Q: The target is a DUF6935 domain-containing protein from unclassified Lachnospiraceae: MSAYTFDKLPSTVEEFKACPYLDLKDAHNTFAMFIVALEIFVQNQEAGIECINILRGPVPMSPMDVSFLKERLSDKKYLPMVYLNGATPANNYTPSAPLTIVTKEDPAPQYAGGDNFRRVFVKQEGFDNPRYATFRSKGNDWFIYEYSGILMSVKTPAKEDPWS

The starting nanobody, numbered sequentially, is: QVQLQESGGGSVQAGGSLRLSCVASGSTSGILAMDWYRQAPGKQRELVAGISDSGRTYYGDFVKGRFTISRDNAKNTVYLQMDSLKPEDTAVYYCAALALLSDWELEEYWGHGTQVTVSS

In silico complex, binder last:
């Protein structure tokens, strides 16, 4: 288990690059910074793409990858906040202070796909089953490789739920 | 709460091919991997092949390229294509699923098995 605490999230490319958690030698760090990059993306797509491409390393997003990200987040700008502690459907995904991202170890690492693949798991109140992203190594760095599961639908925030 | 149903077993001559299927039903959303294992009489059960939720495949050393695991796009069915079958491949083949529950517990689910018999 790893925990990443912020007084405020980095909100620009410069702040992102200066973040002390941006150390790709640990896939958990890369995961936490991916959540930060998603929040930058929903606020400023160009800045977010640049941050995500830092985390993707040798394989920047194609136009198709960018289009997928836009499609998944266009009506769910709250999605990055789902991954912060205290964010629930009932409070419209308003995280607790201090802002905290918690990552979990792969409970079944034999299924990650080999020595140069790792998964980082997460569970929050916005979804029922743990989710993960996959990371691929180059040298000593762990780059984000597959993250569609992080972009899946979450429970509808209370203010948007006609049945709430 | 996952149910697994194997099919496609049977008898075949050495050098022949079979395709096994495993259909998962019930509460399948937490499945992290689906695997094929085999067990011959008097032997320990051994991994044949597996496929993770992300689509990555892995194989037991004895497979040596003869078998291929795949799944359909819905992730509810996995297939084991077995080519160049040898008498040593004669066994009961089991489908297994590893699921991560909401409380972070891992549960293993097993099918009833399907017999594969390879004649010399």
């Amino acid at each position: 288990m790893s925990a990443y605490t912020f007084d405020k999230l980095p909100s620009t490319v410069e702040e992102f690059k200066a973040c002390p958690y941006l150390d790709l030698k640990d896939a958990h760090n890369t995961f936490a910074m991916f959540i930060v990059a998603l929040e930058i993306f929903v606020q400023n797509q160009e800045a977010g793409i640049e941050c995500i491409n830092i985390l993707r390393g040798p394989v920047p997003m194609s136009p198709m990858d960018v289009s997928f990200l836009k499609e998944r987040l266009s009506d769910k700008k709250y999605l990055p906040m789902v991954y912060l502690n205290g964010a629930t459907p009932a409070n419209n995904y308003t995280p607790s202070a201090p802002l905290t991202i918690v990552t979990k170890e792969d409970p079944a690492p034999q299924y990650a796909g080999g020595d140069n693949f790792r998964r980082v798991f997460v569970k929050q109140e916005g979804f029922d089953n743990p989710r993960y992203a996959t990371f691929r190594s180059k040298g000593n760095d762990w780059f984000i490789y597959e993250y569609s599961g992080i972009l899946m639908s979450v429970k509808t925030p209370a203010k948007e739920d006609p049945w709430s | 709460q996952v149910q697994l149903q194997e099919s496609g077993g049977g008898s075949v001559q050495a050098g022949g091919s079979l395709r096994l299927s495993c259909v998962a039903s019930g509460s399948t959303s937490g499945i992290l991997a689906m695997d094929w294992y085999r067990q011959a009489p008097g032997k320990q059960r051994e991994l044949v092949a597996g496929i993770s939720d992300s689509g990555r495949t892995y194989y037991g050393d004895f497979v040596k390229g003869r078998f291929t695991i795949s799944r359909d796009n819905a992730k509810n069915t996995v297939y084991l294509q077995m080519d160049s079958l040898k008498p040593e491949d004669t066994a009961v083949y089991y489908c297994a699923a590893l699921a991560l529950l909401s409380d972070w517990e891992l549960e293993e689910y097993w099918g009833h098995g399907t017999q594969v018999t390879v004649s010399s």

A: Every structure and binding outcome here is computed rather than measured.

Q: Binder Leu32 in CDR1 touches target Phe121, and binder Asp35 hydrogen-bonds to target Tyr111. True or false: the p.Leu32Phe, p.Asp35Tyr variant is predicted to bind less tightly than its parent, the starting design.

A: True. No reliable pose emerges. Added bulk or the loss of Asp35's hydrogen bond could be responsible.

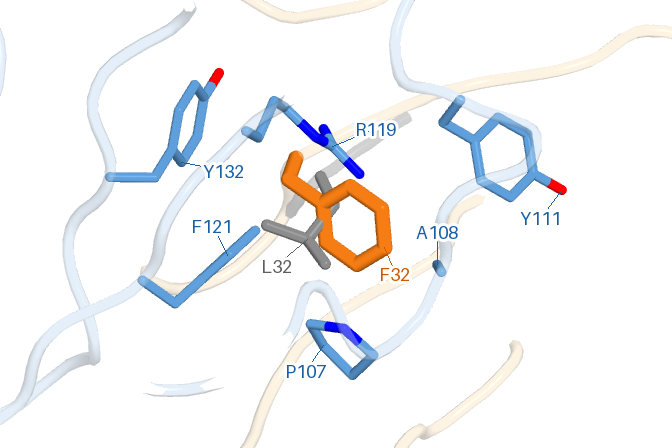
p.Leu32Phe overlaid on the parent's pose near target Tyr111 and Phe121, with the old side chain gray, the new orange and target residues blue. Only one of the repeated predictions is pictured each time, with dashes for its possible hydrogen bonds; only those that persist from model to model count as bonds in the text.

Q: In CDR3, Trp104 contacts target Lys104, Phe121, Val122, Lys123 and Pro130, while Leu106 meets target Pro107. Is p.Trp104Phe with p.Leu106Ala a predicted downgrade?

A: Yes, a downgrade, with no dependable placement. Both side chains shrink, probably giving up nonpolar contact.

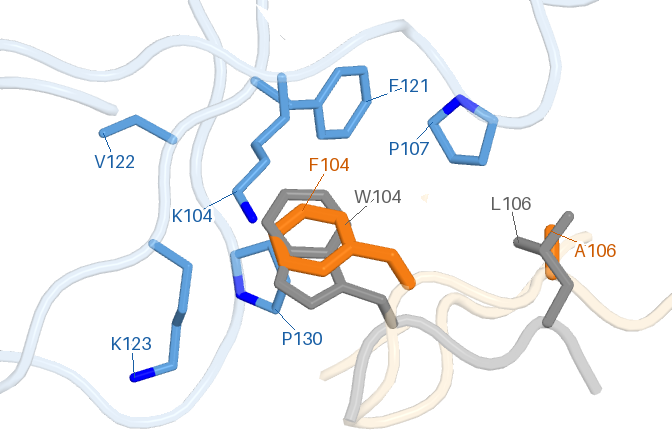
p.Trp104Phe and p.Leu106Ala near target Pro107, Phe121 and Pro130.

Q: CDR3's Leu100 touches target Pro107, Phe121 and Pro130. Does p.Leu100Asn with p.Leu106Arg improve predicted binding?

A: No, it makes it worse, and the pose is uncertain. Polar groups may suit this nonpolar patch poorly.

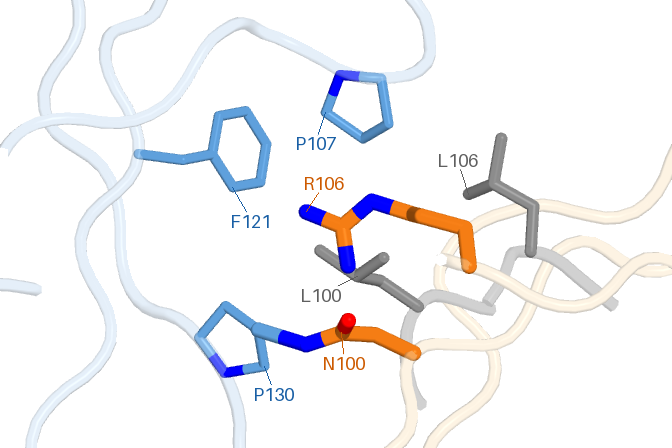
p.Leu100Asn and p.Leu106Arg near target Pro107, Phe121 and Pro130.

Q: Can p.Leu106Gly alone, removing the side chain beside target Pro107, be regarded as beneficial?

A: No, it is predicted to be detrimental and yields no trustworthy complex. Glycine presumably forfeits that contact and may loosen the loop.

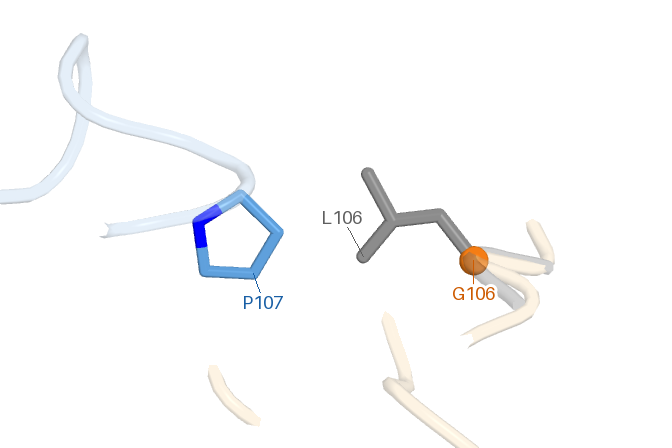
p.Leu106Gly overlaid on the parent's pose beside target Pro107.

Q: Binder Leu32 and Trp104 both touch target Phe121. True or false: p.Leu32Glu with p.Trp104Val weakens predicted binding.

A: True, and no convincing pose forms. A charge beside the target's ring, the missing indole, or both could explain it.

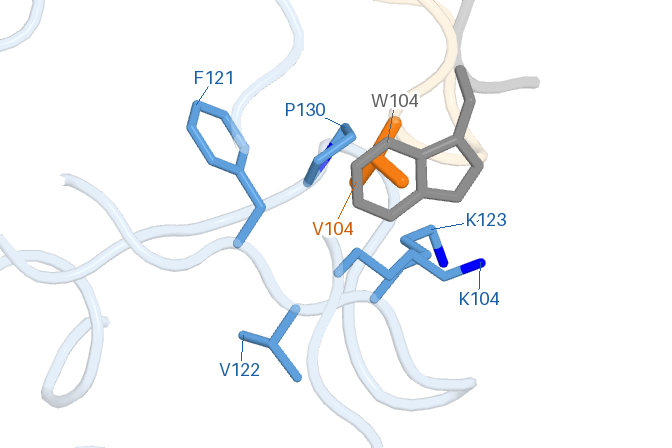
p.Trp104Val near target Lys104, Phe121 and Pro130.

Q: CDR2's Arg56 lies against target Gly113, Phe117 and Tyr145. Should p.Arg56Phe be considered a downgrade?

A: No, it is a large predicted upgrade and becomes the parent. Phe56 rests on target Tyr111 and Gly113, and binder Ser52 also meets Tyr111. Binder Asp35 loses its hydrogen bond to Tyr111, and Asp53 its packing against target Tyr132. A flat ring probably suits the tyrosine and glycine surface better than a flexible, charged chain.

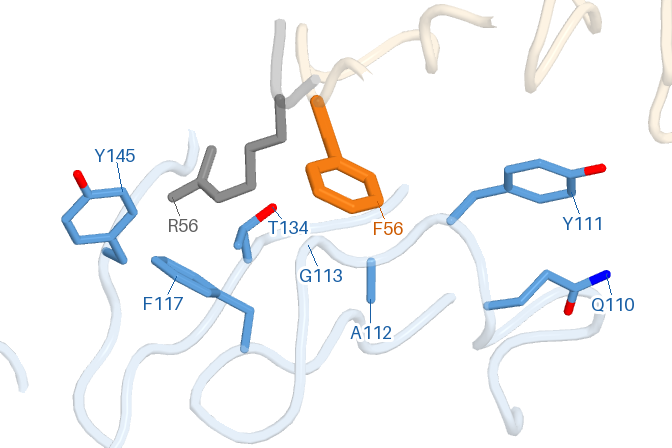
p.Arg56Phe near target Tyr111, Gly113, Phe117 and Tyr145.

Q: Does p.Leu32Pro with p.Leu106Val, at the contacts with target Phe121 and Pro107 respectively, improve predicted binding?

A: No, it makes it far worse, leaving the pose unresolved. Proline may distort CDR1, and valine has less reach than leucine.

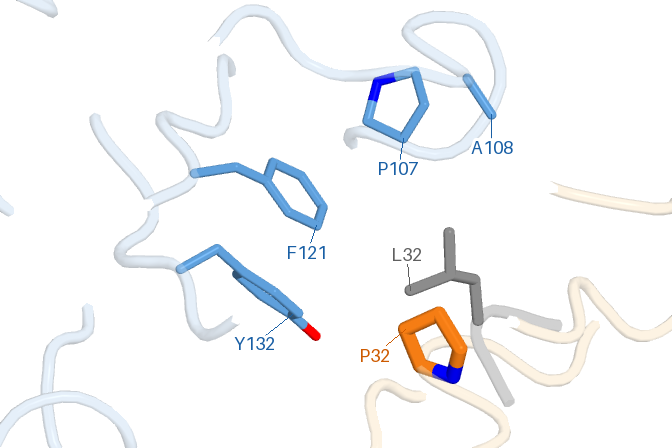
p.Leu32Pro near target Pro107 and Phe121.

Q: CDR1's Ala33 sits against target Tyr111, and binder Leu106 against target Pro107. Can p.Ala33Met with p.Leu106Ile be regarded as beneficial?

A: No, it is predicted to be strongly detrimental, without a credible pose. Methionine may crowd Tyr111, though isoleucine's different branching could also matter.

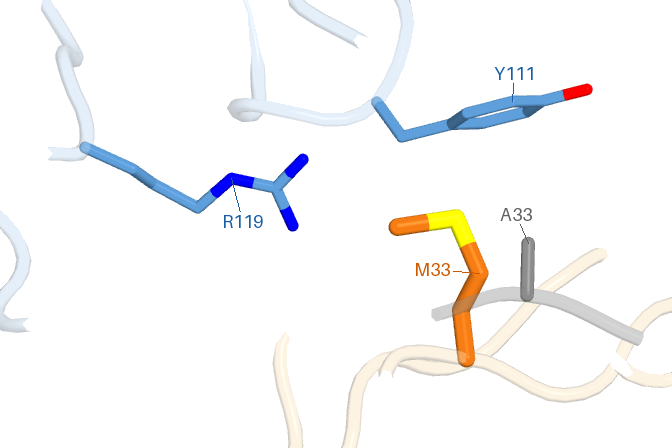
p.Ala33Met near target Tyr111 and Arg119.

Q: True or false: p.Leu32Trp alone, beside target Phe121, weakens predicted binding.

A: True, by a wide margin, and the nanobody has no reliable placement. The space that accommodates leucine seems too tight for an indole.

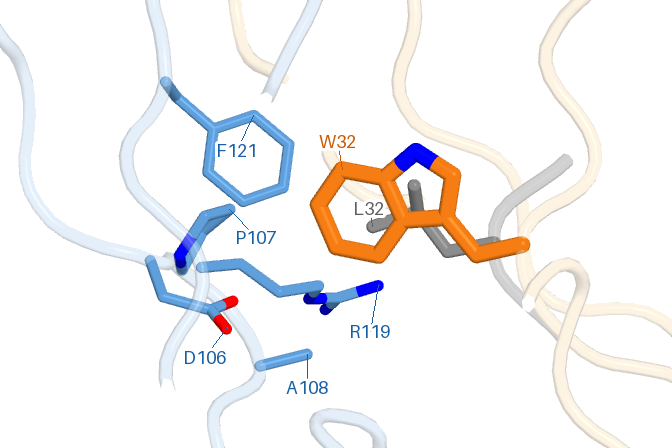
p.Leu32Trp near target Pro107, Arg119 and Phe121.

Q: Binder Leu100 and Trp104 cover target Phe121 and Pro130 in the starting design. Is p.Leu100Gln with p.Trp104Arg a downgrade from the parent?

A: Yes, a large predicted downgrade, with no settled pose. Both lose nonpolar character, and arginine might be repelled by target Lys104 and Lys123.

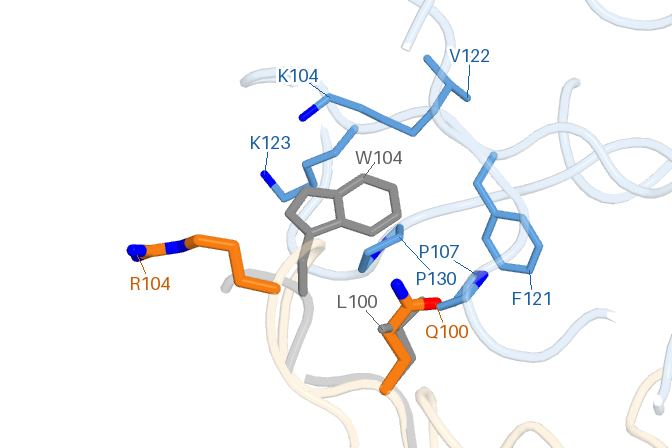
p.Leu100Gln and p.Trp104Arg overlaid on the parent's pose near target Lys104, Phe121, Lys123 and Pro130.

Q: CDR2's Tyr58 contacts target Tyr111, and binder Leu106 contacts target Pro107. Does p.Tyr58Leu with p.Leu106Tyr improve predicted binding?

A: Yes, and both carry forward. Leu58 touches target Gln110 and Tyr111, while Tyr106 spans target Pro107 and Pro130. Binder Asp35 regains its hydrogen bond, Ser29 gains a backbone hydrogen bond to target Asn129, and Leu32 reaches Pro107. Binder Leu98 loses Tyr111, and Leu100 loses Pro107 and Phe121. Aromatic rings often pair well with prolines, which may help, but neither mutation can be credited alone.

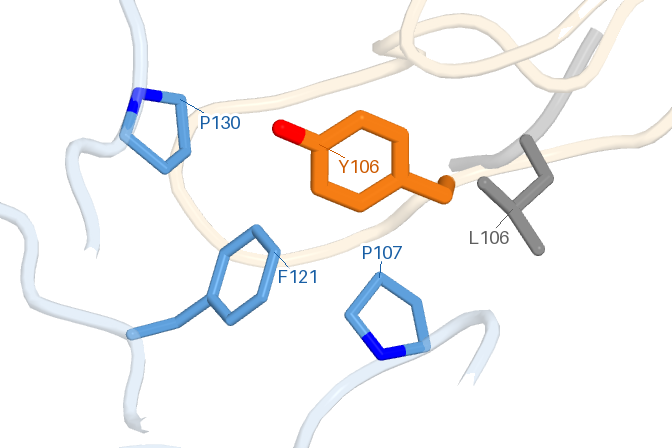
p.Leu106Tyr near target Pro107, Phe121 and Pro130.

Q: Binder Leu32 now touches target Pro107 and Phe121, and Tyr106 both prolines. Can p.Leu32Asn with p.Tyr106Phe be regarded as beneficial?

A: No, predicted binding falls sharply and the pose is doubtful. Asparagine may fit its nonpolar neighbors poorly, though the lost hydroxyl could contribute.

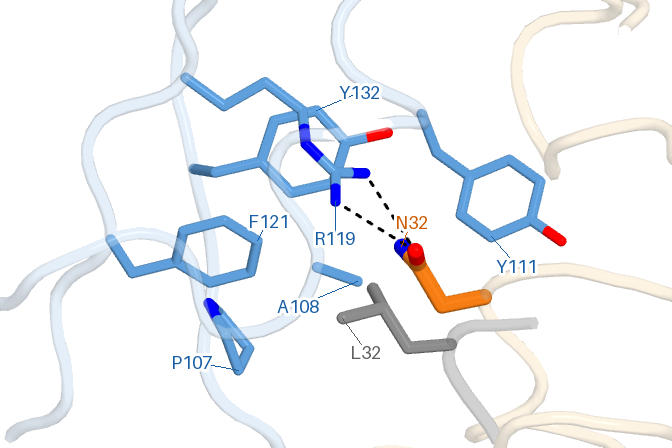
p.Leu32Asn near target Pro107 and Phe121.

Q: CDR2's Gly50 only grazes target Tyr111, and CDR3's Glu105 has no lasting target contact. True or false: p.Gly50Phe with p.Glu105Trp weakens predicted binding.

A: True, greatly, with no dependable complex. Phenylalanine may crowd Tyr111, or tryptophan may disturb CDR3.

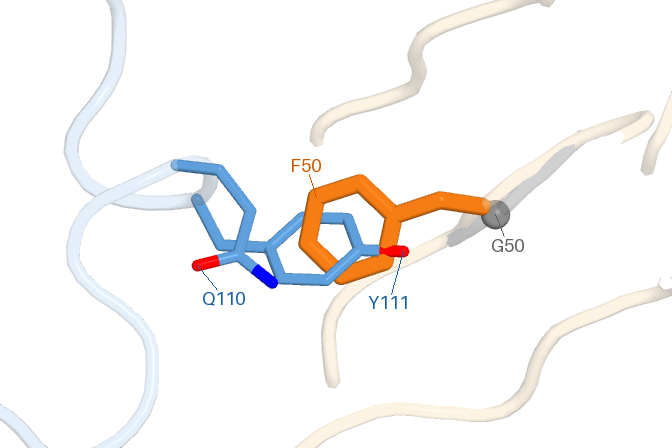
p.Gly50Phe overlaid on the parent's pose near target Gln110 and Tyr111.

Q: CDR3's Asp103 just brushes target Lys123 and Pro130. Is p.Asp103His a downgrade?

A: Yes, a large predicted one. His103 makes no persistent target contact. Binder Tyr106 loses target Pro130, while Trp104 gains target Val122. These modest shifts hardly explain the drop, but aspartate may offer useful charge near Lys123 or support the loop.

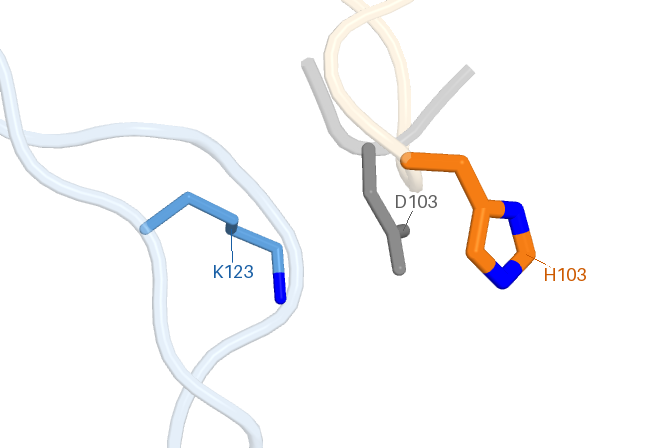
p.Asp103His beside target Lys123.

Q: In CDR2, Ser52 touches target Tyr111, and Phe56 touches target Tyr111 and Gly113. Does p.Ser52Gly with p.Phe56Tyr improve predicted binding?

A: Yes, and both are kept. Tyr56 retains the same partners, while Gly52 makes only glancing contact with Tyr111. The contacts leave the gain unexplained, though glycine might let the loop settle differently.

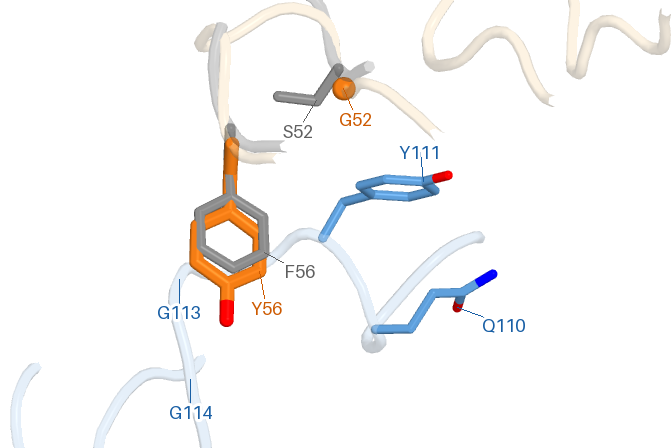
p.Ser52Gly and p.Phe56Tyr near target Gln110, Tyr111 and Gly113.

Q: Which design is best overall?

A: The one carrying p.Ser52Gly, p.Arg56Tyr, p.Tyr58Leu and p.Leu106Tyr has a confidently modelled interface and is predicted to bind far better than the start. Its sequence is: QVQLQESGGGSVQAGGSLRLSCVASGSTSGILAMDWYRQAPGKQRELVAGIGDSGYTLYGDFVKGRFTISRDNAKNTVYLQMDSLKPEDTAVYYCAALALLSDWEYEEYWGHGTQVTVSS

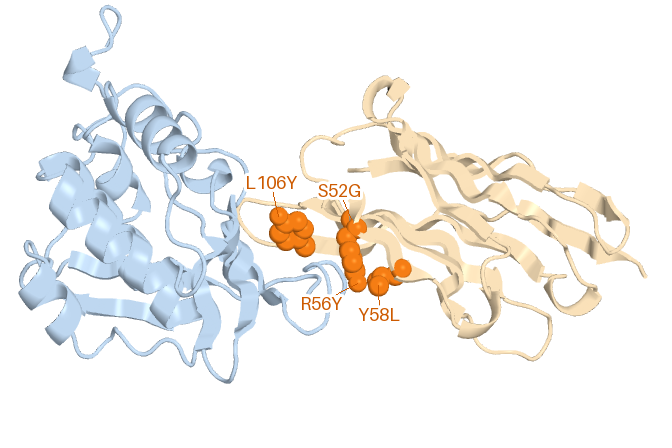
The final complex, with the target pale blue, the binder pale orange and side chains differing from the start as orange spheres.

Q: What does this target want from a binder?

A: The predictions favor covering two patches. Around target Tyr111, they favor an aromatic ring at binder position 56, the clearest single gain. Small Ala33, hydrogen-bonding Asp35 and nonpolar Leu58 surround the same tyrosine. Nearby, binder Asp53 forms a salt bridge with target Arg119 and a hydrogen bond with target Tyr132.

Across target Pro107, Phe121 and Pro130, they favor nonpolar and aromatic side chains: binder Leu32, Leu100, Trp104 and Tyr106, with Asp103 alongside target Lys123.

They argue most directly against tryptophan at binder position 32, histidine at 103 and glycine at 106. Evidence from paired mutations is less certain, but also discourages bulk at 33, 35 and 50, polar replacements at 32 and 100, and giving up Trp104.